# Substitutions in a minibinder against an alcaligin biosynthesis protein

The binder covered a surface of helices, strands and loops on an alcaligin biosynthesis protein from Pseudomonadota, where nonpolar side chains lay among polar and charged ones. All structures and binding changes were computed from modelled interfaces, not measured.

Target sequence: MNPVEFEHHYPDVGTMRLRGLDLPGDANLLHDWVNRDHARFWGMQGTSLEDVLDNYRKLQESGHAQAYLGWLGDQPAFLLEVYDPGHDIVGQHYPVEPGDVGMHFLTAPPTRHTPGFTRAVISTILAFLFRHPATQRVVVEPDVRNARIHPLNRWAGFVYEREIPLPHKQAHLAFCQRRHFLATQDKGTP

Starting binder, 64 residues: MLTDEEIKRIISELFDLFIEAKEAGDEELAKERYKLLIRVVVFLWKNYPEADYGSIKLRYPHVR

Co-folded model of the target and the binder:
Amino acid sequence: MNPVEFEHHYPDVGTMRLRGLDLPGDANLLHDWVNRDHARFWGMQGTSLEDVLDNYRKLQESGHAQAYLGWLGDQPAFLLEVYDPGHDIVGQHYPVEPGDVGMHFLTAPPTRHTPGFTRAVISTILAFLFRHPATQRVVVEPDVRNARIHPLNRWAGFVYEREIPLPHKQAHLAFCQRRHFLATQDKGTP
Amino acid sequence: MLTDEEIKRIISELFDLFIEAKEAGDEELAKERYKLLIRVVVFLWKNYPEADYGSIKLRYPHVR
């Protein structure tokens, strides 16, 4: 089991923690999650356990990305991928700058509703990424069809700049600046 | 009229050519192949906006 790398408490939600993905230990959980309907924009539906394991081993061995498993209390809550936009196709679509970090996240399947859960997830991810002073800007490229995430990203401080055609999706190119994140710390996120 | 499978195949083949050039270290060829891929994708999105375009995660875990 990898050690907890970050934690943050949200008064109306609970304590969020995250750690590096543990392979093969986490593979069964991820296999369940990525095959659920809520994960249709994650791009791994219909995959076997072996495919999931192979994907995340290769991701972590690349040297350009890392995966994390997030927790709310003692319950698995989200999967986070952090990547270098300079070694990703998104870097073909905008001038990557020093301090740019890309991310994708997938929440656990909805089983019970905790108000503010996804807001707490996004806030935890941004706090984690911006803990490094070298991180100046977070880039996301959500599928334009993923209607639920856009208001949440905007609430979290992402500014949607333009649509870009990626090989397998039409996406929004959006950025969250470090200074913008820091300015929002007083809005009830912590 | 193209099916979802035909669209996915077209994108996958063009993406393979881009990756091949990247892996060979030929950055100029890689940029040219990526431009072609995107021109094709833009055409496909204009003409098939509701199609399933697939995913690159399983074939290219190192590209996000």
């Amino acid at each position: 089991m990898n050690p907890v790398e970050f934690e943050h408490h949200y008064p109306d939600v609970g304590t969020m923690r995250l750690r590096g993905l543990d392979l093969p230990g986490d593979a069964n959980l991820l296999h369940d999650w990525v095959n659920r309907d809520h994960a249709r924009f994650w791009g791994m539906q219909g995959t076997s356990l072996e495919d999931v394991l192979d994907n995340y081993r290769k991701l972590q061995e690349s040297g350009h990305a890392q995966a994390y498993l997030g927790w709310l209390g003692d319950q698995p809550a989200f999967l986070l991928e952090v990547y270098d936009p300079g070694h990703d196709i998104v870097g073909q679509h905008y001038p990557v700058e020093p301090g740019d970090v890309g991310m994708h996240f997938l929440t656990a399947p909805p089983t019970r509703h905790t108000p503010g859960f996804t807001r707490a997830v996004i806030s935890t991810i941004l706090a984690f990424l911006f803990r490094h002073p070298a991180t100046q800007r977070v880039v996301v490229e959500p599928d334009v069809r993923n209607a639920r995430i856009h208001p949440l990203n905007r609430w979290a401080g992402f500014v949607y700049e333009r649509e870009i055609p990626l090989p397998h999706k039409q996406a929004h190119l959006a950025f969250c600046q470090r200074r913008h994140f820091l300015a929002t710390q007083d809005k009830g996120t912590p | 009229m193209l099916t979802d499978e035909e669209i996915k195949r077209i994108i996958s083949e063009l993406f393979d050519l881009f990756i091949e050039a990247k892996e060979a270290g030929d950055e100029e060829l890689a940029k040219e192949r990526y431009k072609l891929l995107i021109r094709v994708v833009v055409f496909l999105w204009k003409n098939y906006p509701e199609a399933d375009y697939g995913s690159i995660k399983l074939r290219y875990p190192h590209v996000r």

Initially, two binder helices lay against target residues I89, Q92, H93 and the stretch from P165 to Q170, while the binder's C-terminal loop reached toward target W42, N55 and E81. Each round was compared with the best design so far, called the reference. Substituted positions always belong to the binder.

## Round 1

The substitutions were F to S at position 18, W to R at position 45 and H to F at position 62. F18, in the first helix, had rested on target Q92, and W45, in the second, on target K169 and Q170. Loop residue H62 had grazed target S62 and H87.

The combination was predicted to improve binding and became the reference. In a shifted pose, R45 hydrogen-bonded to the backbone of target L166, P167 and K169, S18 made no lasting contact, and F62 brushed target D88. Arginine plausibly suited the backbone carbonyls, although its contribution was not isolated.

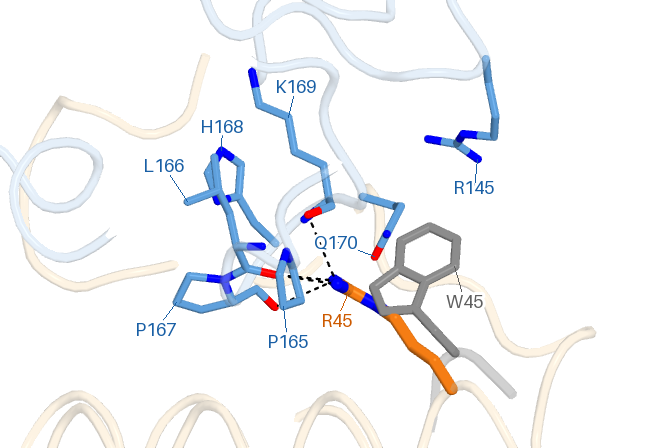
W to R at position 45 beside target L166, P167 and K169, with the old side chain gray, the new one orange and target residues blue. Each close-up shows one of several predicted models, with close polar atoms joined by dashes; some don't hold up in repeat predictions, and the text doesn't count them.

## Round 2

This round combined Y to Q at position 34, I to Y at position 38 and V to L at position 63. In the second helix, Y34 had hydrogen-bonded to target H93 and touched I89, Q92 and P167, while I38 had met target H93, P165 and P167. V63 had contacted target H168.

Predicted binding was greatly impaired, and no reliable pose emerged. Removing one ring and inserting another nearby may have disrupted the fit around target H93.

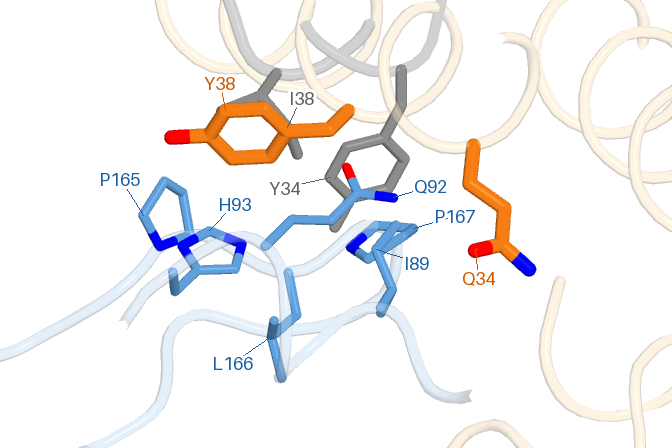
Y to Q at position 34 and I to Y at position 38, near target H93 and P167.

## Round 3

L to A at position 17 accompanied R to Y at position 45 and P to R at position 61. L17 had lacked stable target contacts, R45 had bonded to the target backbone around P167, and P61 had rested on target N55.

Together they were predicted to impair binding severely. The variant could not be placed with confidence, leaving no contacts to explain the loss.

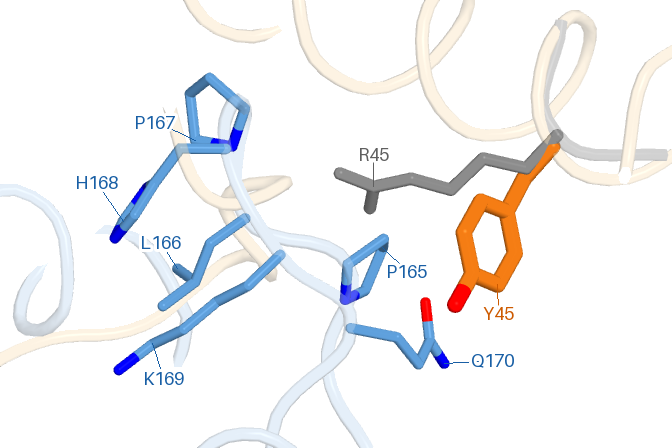
R to Y at position 45, overlaid on the reference pose beside target P165 to Q170.

## Round 4

The loop received G to S at position 54 and Y to G at position 60. G54 had skimmed target H168, and Y60 had made no consistent contact.

This pair was predicted to improve binding and was carried forward. S54 only brushed target R145 and H168, as G60 did target N55, but binder P61 gained packing on target L59 and binder F62 on target A65. Altered backbone flexibility may have helped these neighbours settle.

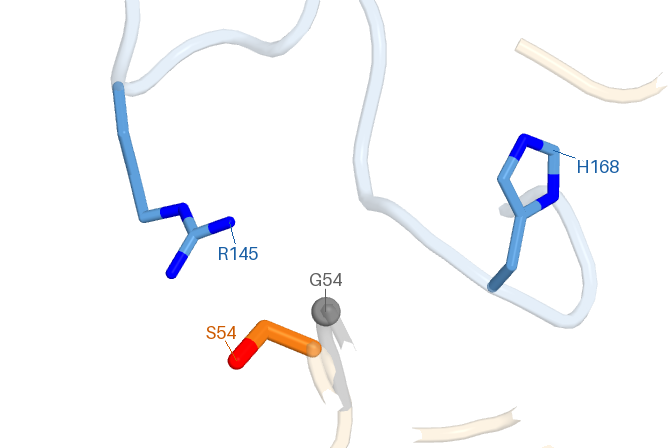
G to S at position 54, near target R145 and H168.

## Round 5

The sole substitution was F to Y at position 62, where the ring had lain against target L59 and A65.

Binding was predicted to stay about the same, so the reference was retained. Y62 kept that packing and added a hydrogen bond to the backbone of target H87. The cost of removing water from the hydroxyl may have offset the bond.

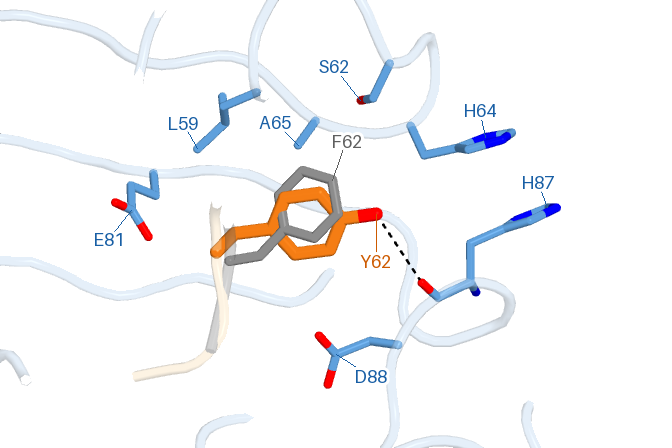
F to Y at position 62, near target L59, A65 and H87.

## Round 6

R to Y at position 45 was paired with L to I at position 58. R45 had engaged target K169 and the L166 backbone, and loop residue L58 had covered target P167 and H168.

The pair was predicted to impair binding. Y45 still hydrogen-bonded to the target backbone, at L166 and K169, but I58 held no steady contact and binder F62 left target A65. Either the lost charge or poorer loop packing could have been responsible.

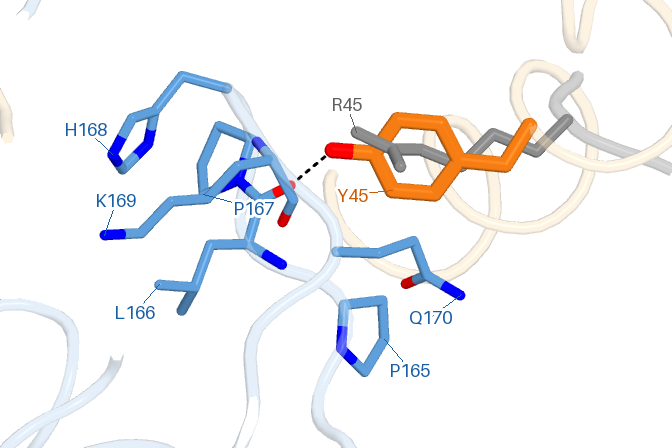
R to Y at position 45, beside target P165, L166, K169 and Q170.

## Round 7

Three starting residues returned: R to W at position 45, S to G at position 54 and F to H at position 62. R45 had contacted target L166 and K169, S54 had grazed target R145 and H168, and F62 had leaned on target L59 and A65.

The reversions were predicted to impair binding sharply, and the pose was uncertain. This agreed with the earlier gains without separating their causes.

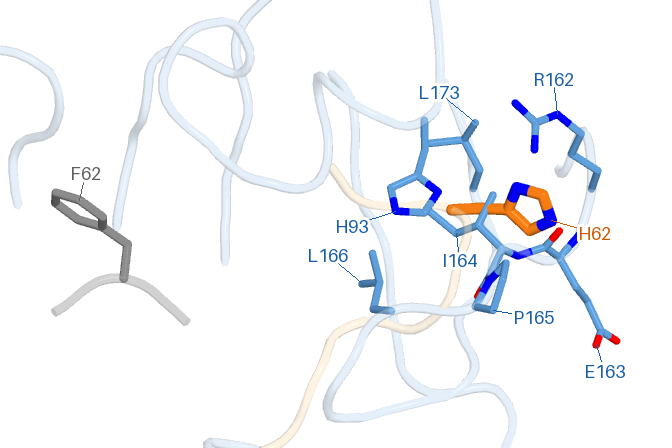
F to H at position 62, overlaid on the reference pose with target H93, I164 and P165.

## Round 8

The variant carried V to M at position 41, P to E at position 61 and R to F at position 64. V41 had lightly touched target L166 and P167, and P61 had met target K58 and L59. Terminal R64 had sat among target W42, M44 and H104, forming a salt bridge with E81 and hydrogen bonds to Y56 and, through its own backbone, H168 and K169.

A large impairment of binding was predicted, with no dependable pose. Phenylalanine cannot form a salt bridge, a likely but unisolated cause.

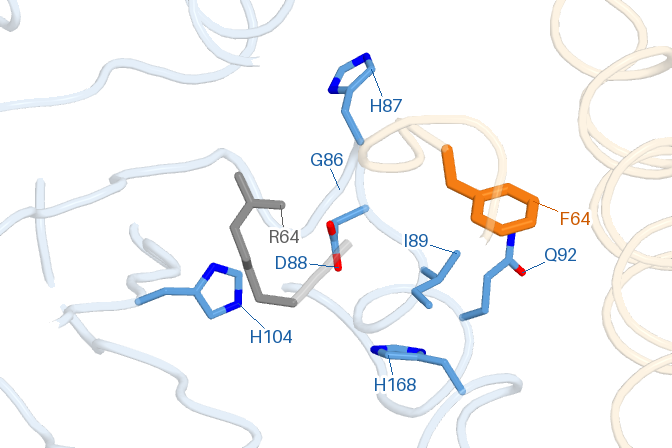
R to F at position 64, overlaid on the reference pose near target D88, I89 and H104.

## Round 9

V to F at position 42 joined R to W at position 45 and R to H at position 64. V42 had rested on target P165, R45 had bonded to the target L166 backbone, and R64 had paired with target E81.

These substitutions were predicted to impair binding heavily, and the arrangement remained unresolved. Losing both arginines or crowding target P165 may have contributed.

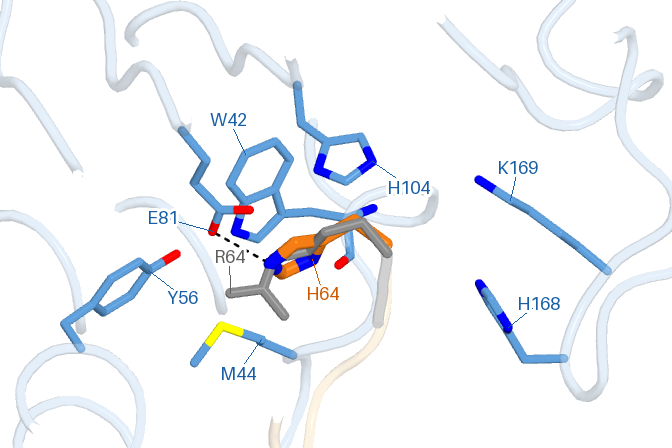
R to H at position 64, with target W42, Y56, E81 and H104.

## Round 10

The changes were R to E at position 45, K to R at position 57 and P to N at position 61. R45 had engaged target L166 and K169, K57 had skimmed target G43 and Q45, and P61 had contacted target K58 and L59.

Modelled binding was strongly impaired, without a trustworthy pose. Glutamate's carboxylate cannot donate hydrogen bonds to carbonyls, which offered one possible explanation.

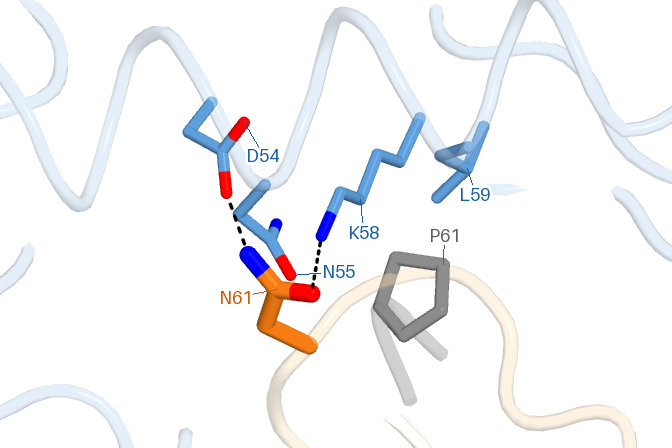
P to N at position 61, near target N55, K58 and L59.

## Round 11

P to R at position 61 was tested alone. The proline had lain against target K58 and L59.

It was predicted to improve binding, and the variant became the reference. R61 only grazed target K58, L59 and S62. Elsewhere, binder I38 gained target L166, binder L58 exchanged target H168 for I89, and binder R45 regained its bond to target P167, although binder Y34 lost some packing. Removing proline's constraint may have let the loop resettle. In hindsight, the loss in round 3 probably reflected its other substitutions or the earlier loop sequence.

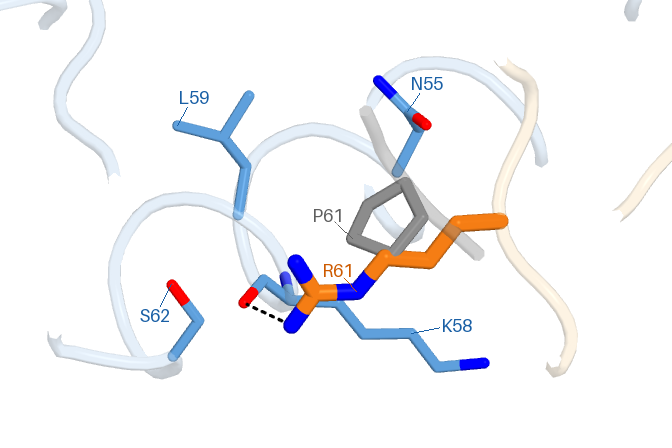
P to R at position 61, near target K58, L59 and S62.

## Round 12

F to R at position 62 came with R to K at position 64. F62 had by now settled on target M44, T47, D51 and N55, while R64 had bonded to target E81 and Y56.

Binding was predicted to be impaired. K64 preserved the salt bridge but lost the bond to target Y56, and R62 retained only target M44 and T47. Binder R45 also lost bonds to the target backbone. Charge alone may have been insufficient at position 64, though the missing ring could also have mattered.

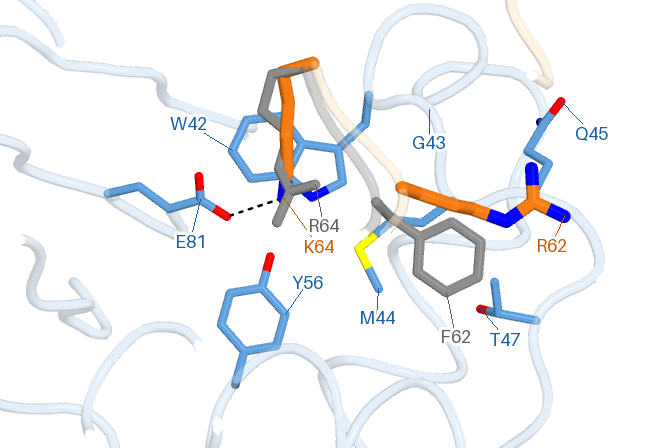
F to R at position 62 and R to K at position 64, with target M44, T47, Y56 and E81.

## Round 13

The loop took L to M at position 58, F to H at position 62 and R to V at position 64. L58 had touched target I89 and P167, F62 the patch around target T47, and R64 the site around target E81.

The set was predicted to impair binding greatly. The pose moved, with M58 on target P167 and H168, H62 on target L59, and V64 barely reaching target H87, D88 and I89. Short, neutral valine left target E81 without its binder partner, probably contributing to the loss.

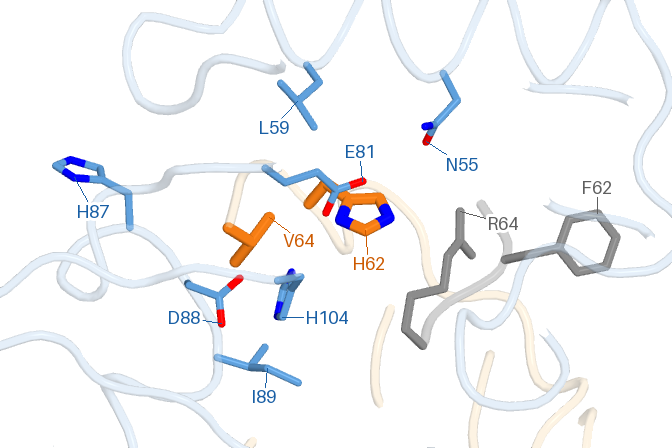
F to H at position 62 and R to V at position 64, with the reference overlaid on the variant's pose near target L59, E81 and D88.

## Round 14

V to W at position 42 was combined with S to Y at position 54. V42 had contacted target P165, and S54 had brushed target G43.

The prediction was severely impaired binding, with no credible placement. Both side chains grew considerably, so crowding at either site was plausible.

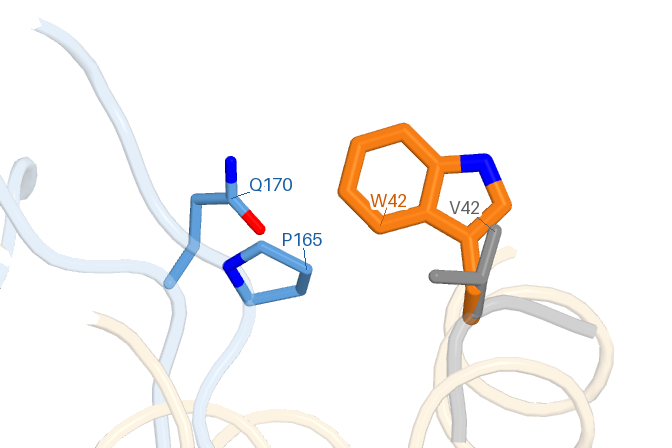
V to W at position 42, overlaid on the reference pose beside target P165 and Q170.

## Round 15

R to M at position 45 accompanied F to Y at position 62. R45 had bonded to the backbone of target L166, P167 and K169, and F62 had covered target M44, T47, D51 and N55.

The pair was predicted to impair binding by a wide margin. M45 lay against target H168, K169 and Q170 without hydrogen bonds, whereas Y62 kept most of the ring's contacts. Because tyrosine had been neutral in round 5, albeit on another patch, methionine was the likelier cause.

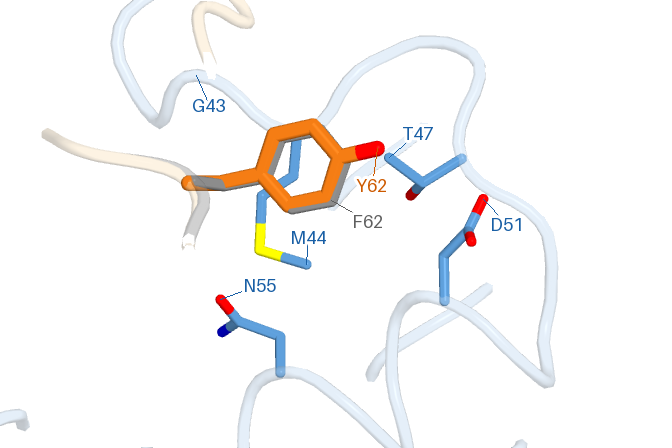
F to Y at position 62, near target M44, T47 and N55.

## The resulting design and the target's preferences

The best design came from round 11: MLTDEEIKRIISELFDLSIEAKEAGDEELAKERYKLLIRVVVFLRKNYPEADYSSIKLRGRFVR

It carried S18, R45, S54, G60, R61 and F62, which together were predicted to improve binding greatly over the start, with a confidently modelled interface.

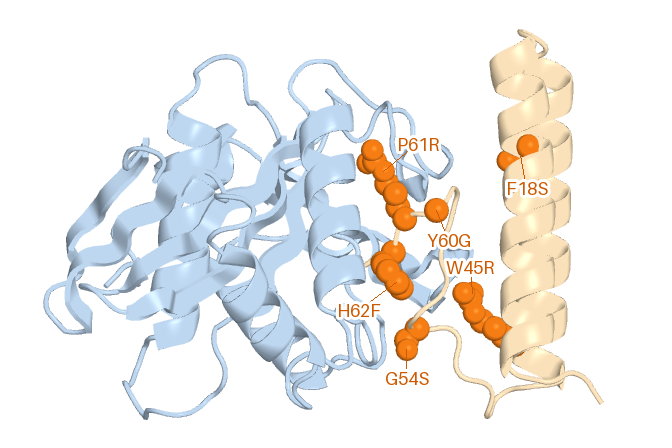
The whole final complex, with the target pale blue, the binder pale orange and side chains that differ from the start as orange spheres.

The predictions favored arginine at binder position 45, facing the target backbone from L166 to K169, and at position 64, reaching target E81 and Y56. Binder Y34 hydrogen-bonded to target H93, while aliphatic residues at positions 11, 37, 38, 41 and 42 covered the target's P165 to P167 stretch. In the loop, the favored combination was leucine at 58, phenylalanine or tyrosine at 62, small residues at 54 and 60, and arginine rather than proline at 61. The changes to avoid, inferred from combined substitutions, were replacing the arginine at 45 or 64 and introducing bulky aromatics at 38, 42 or 54.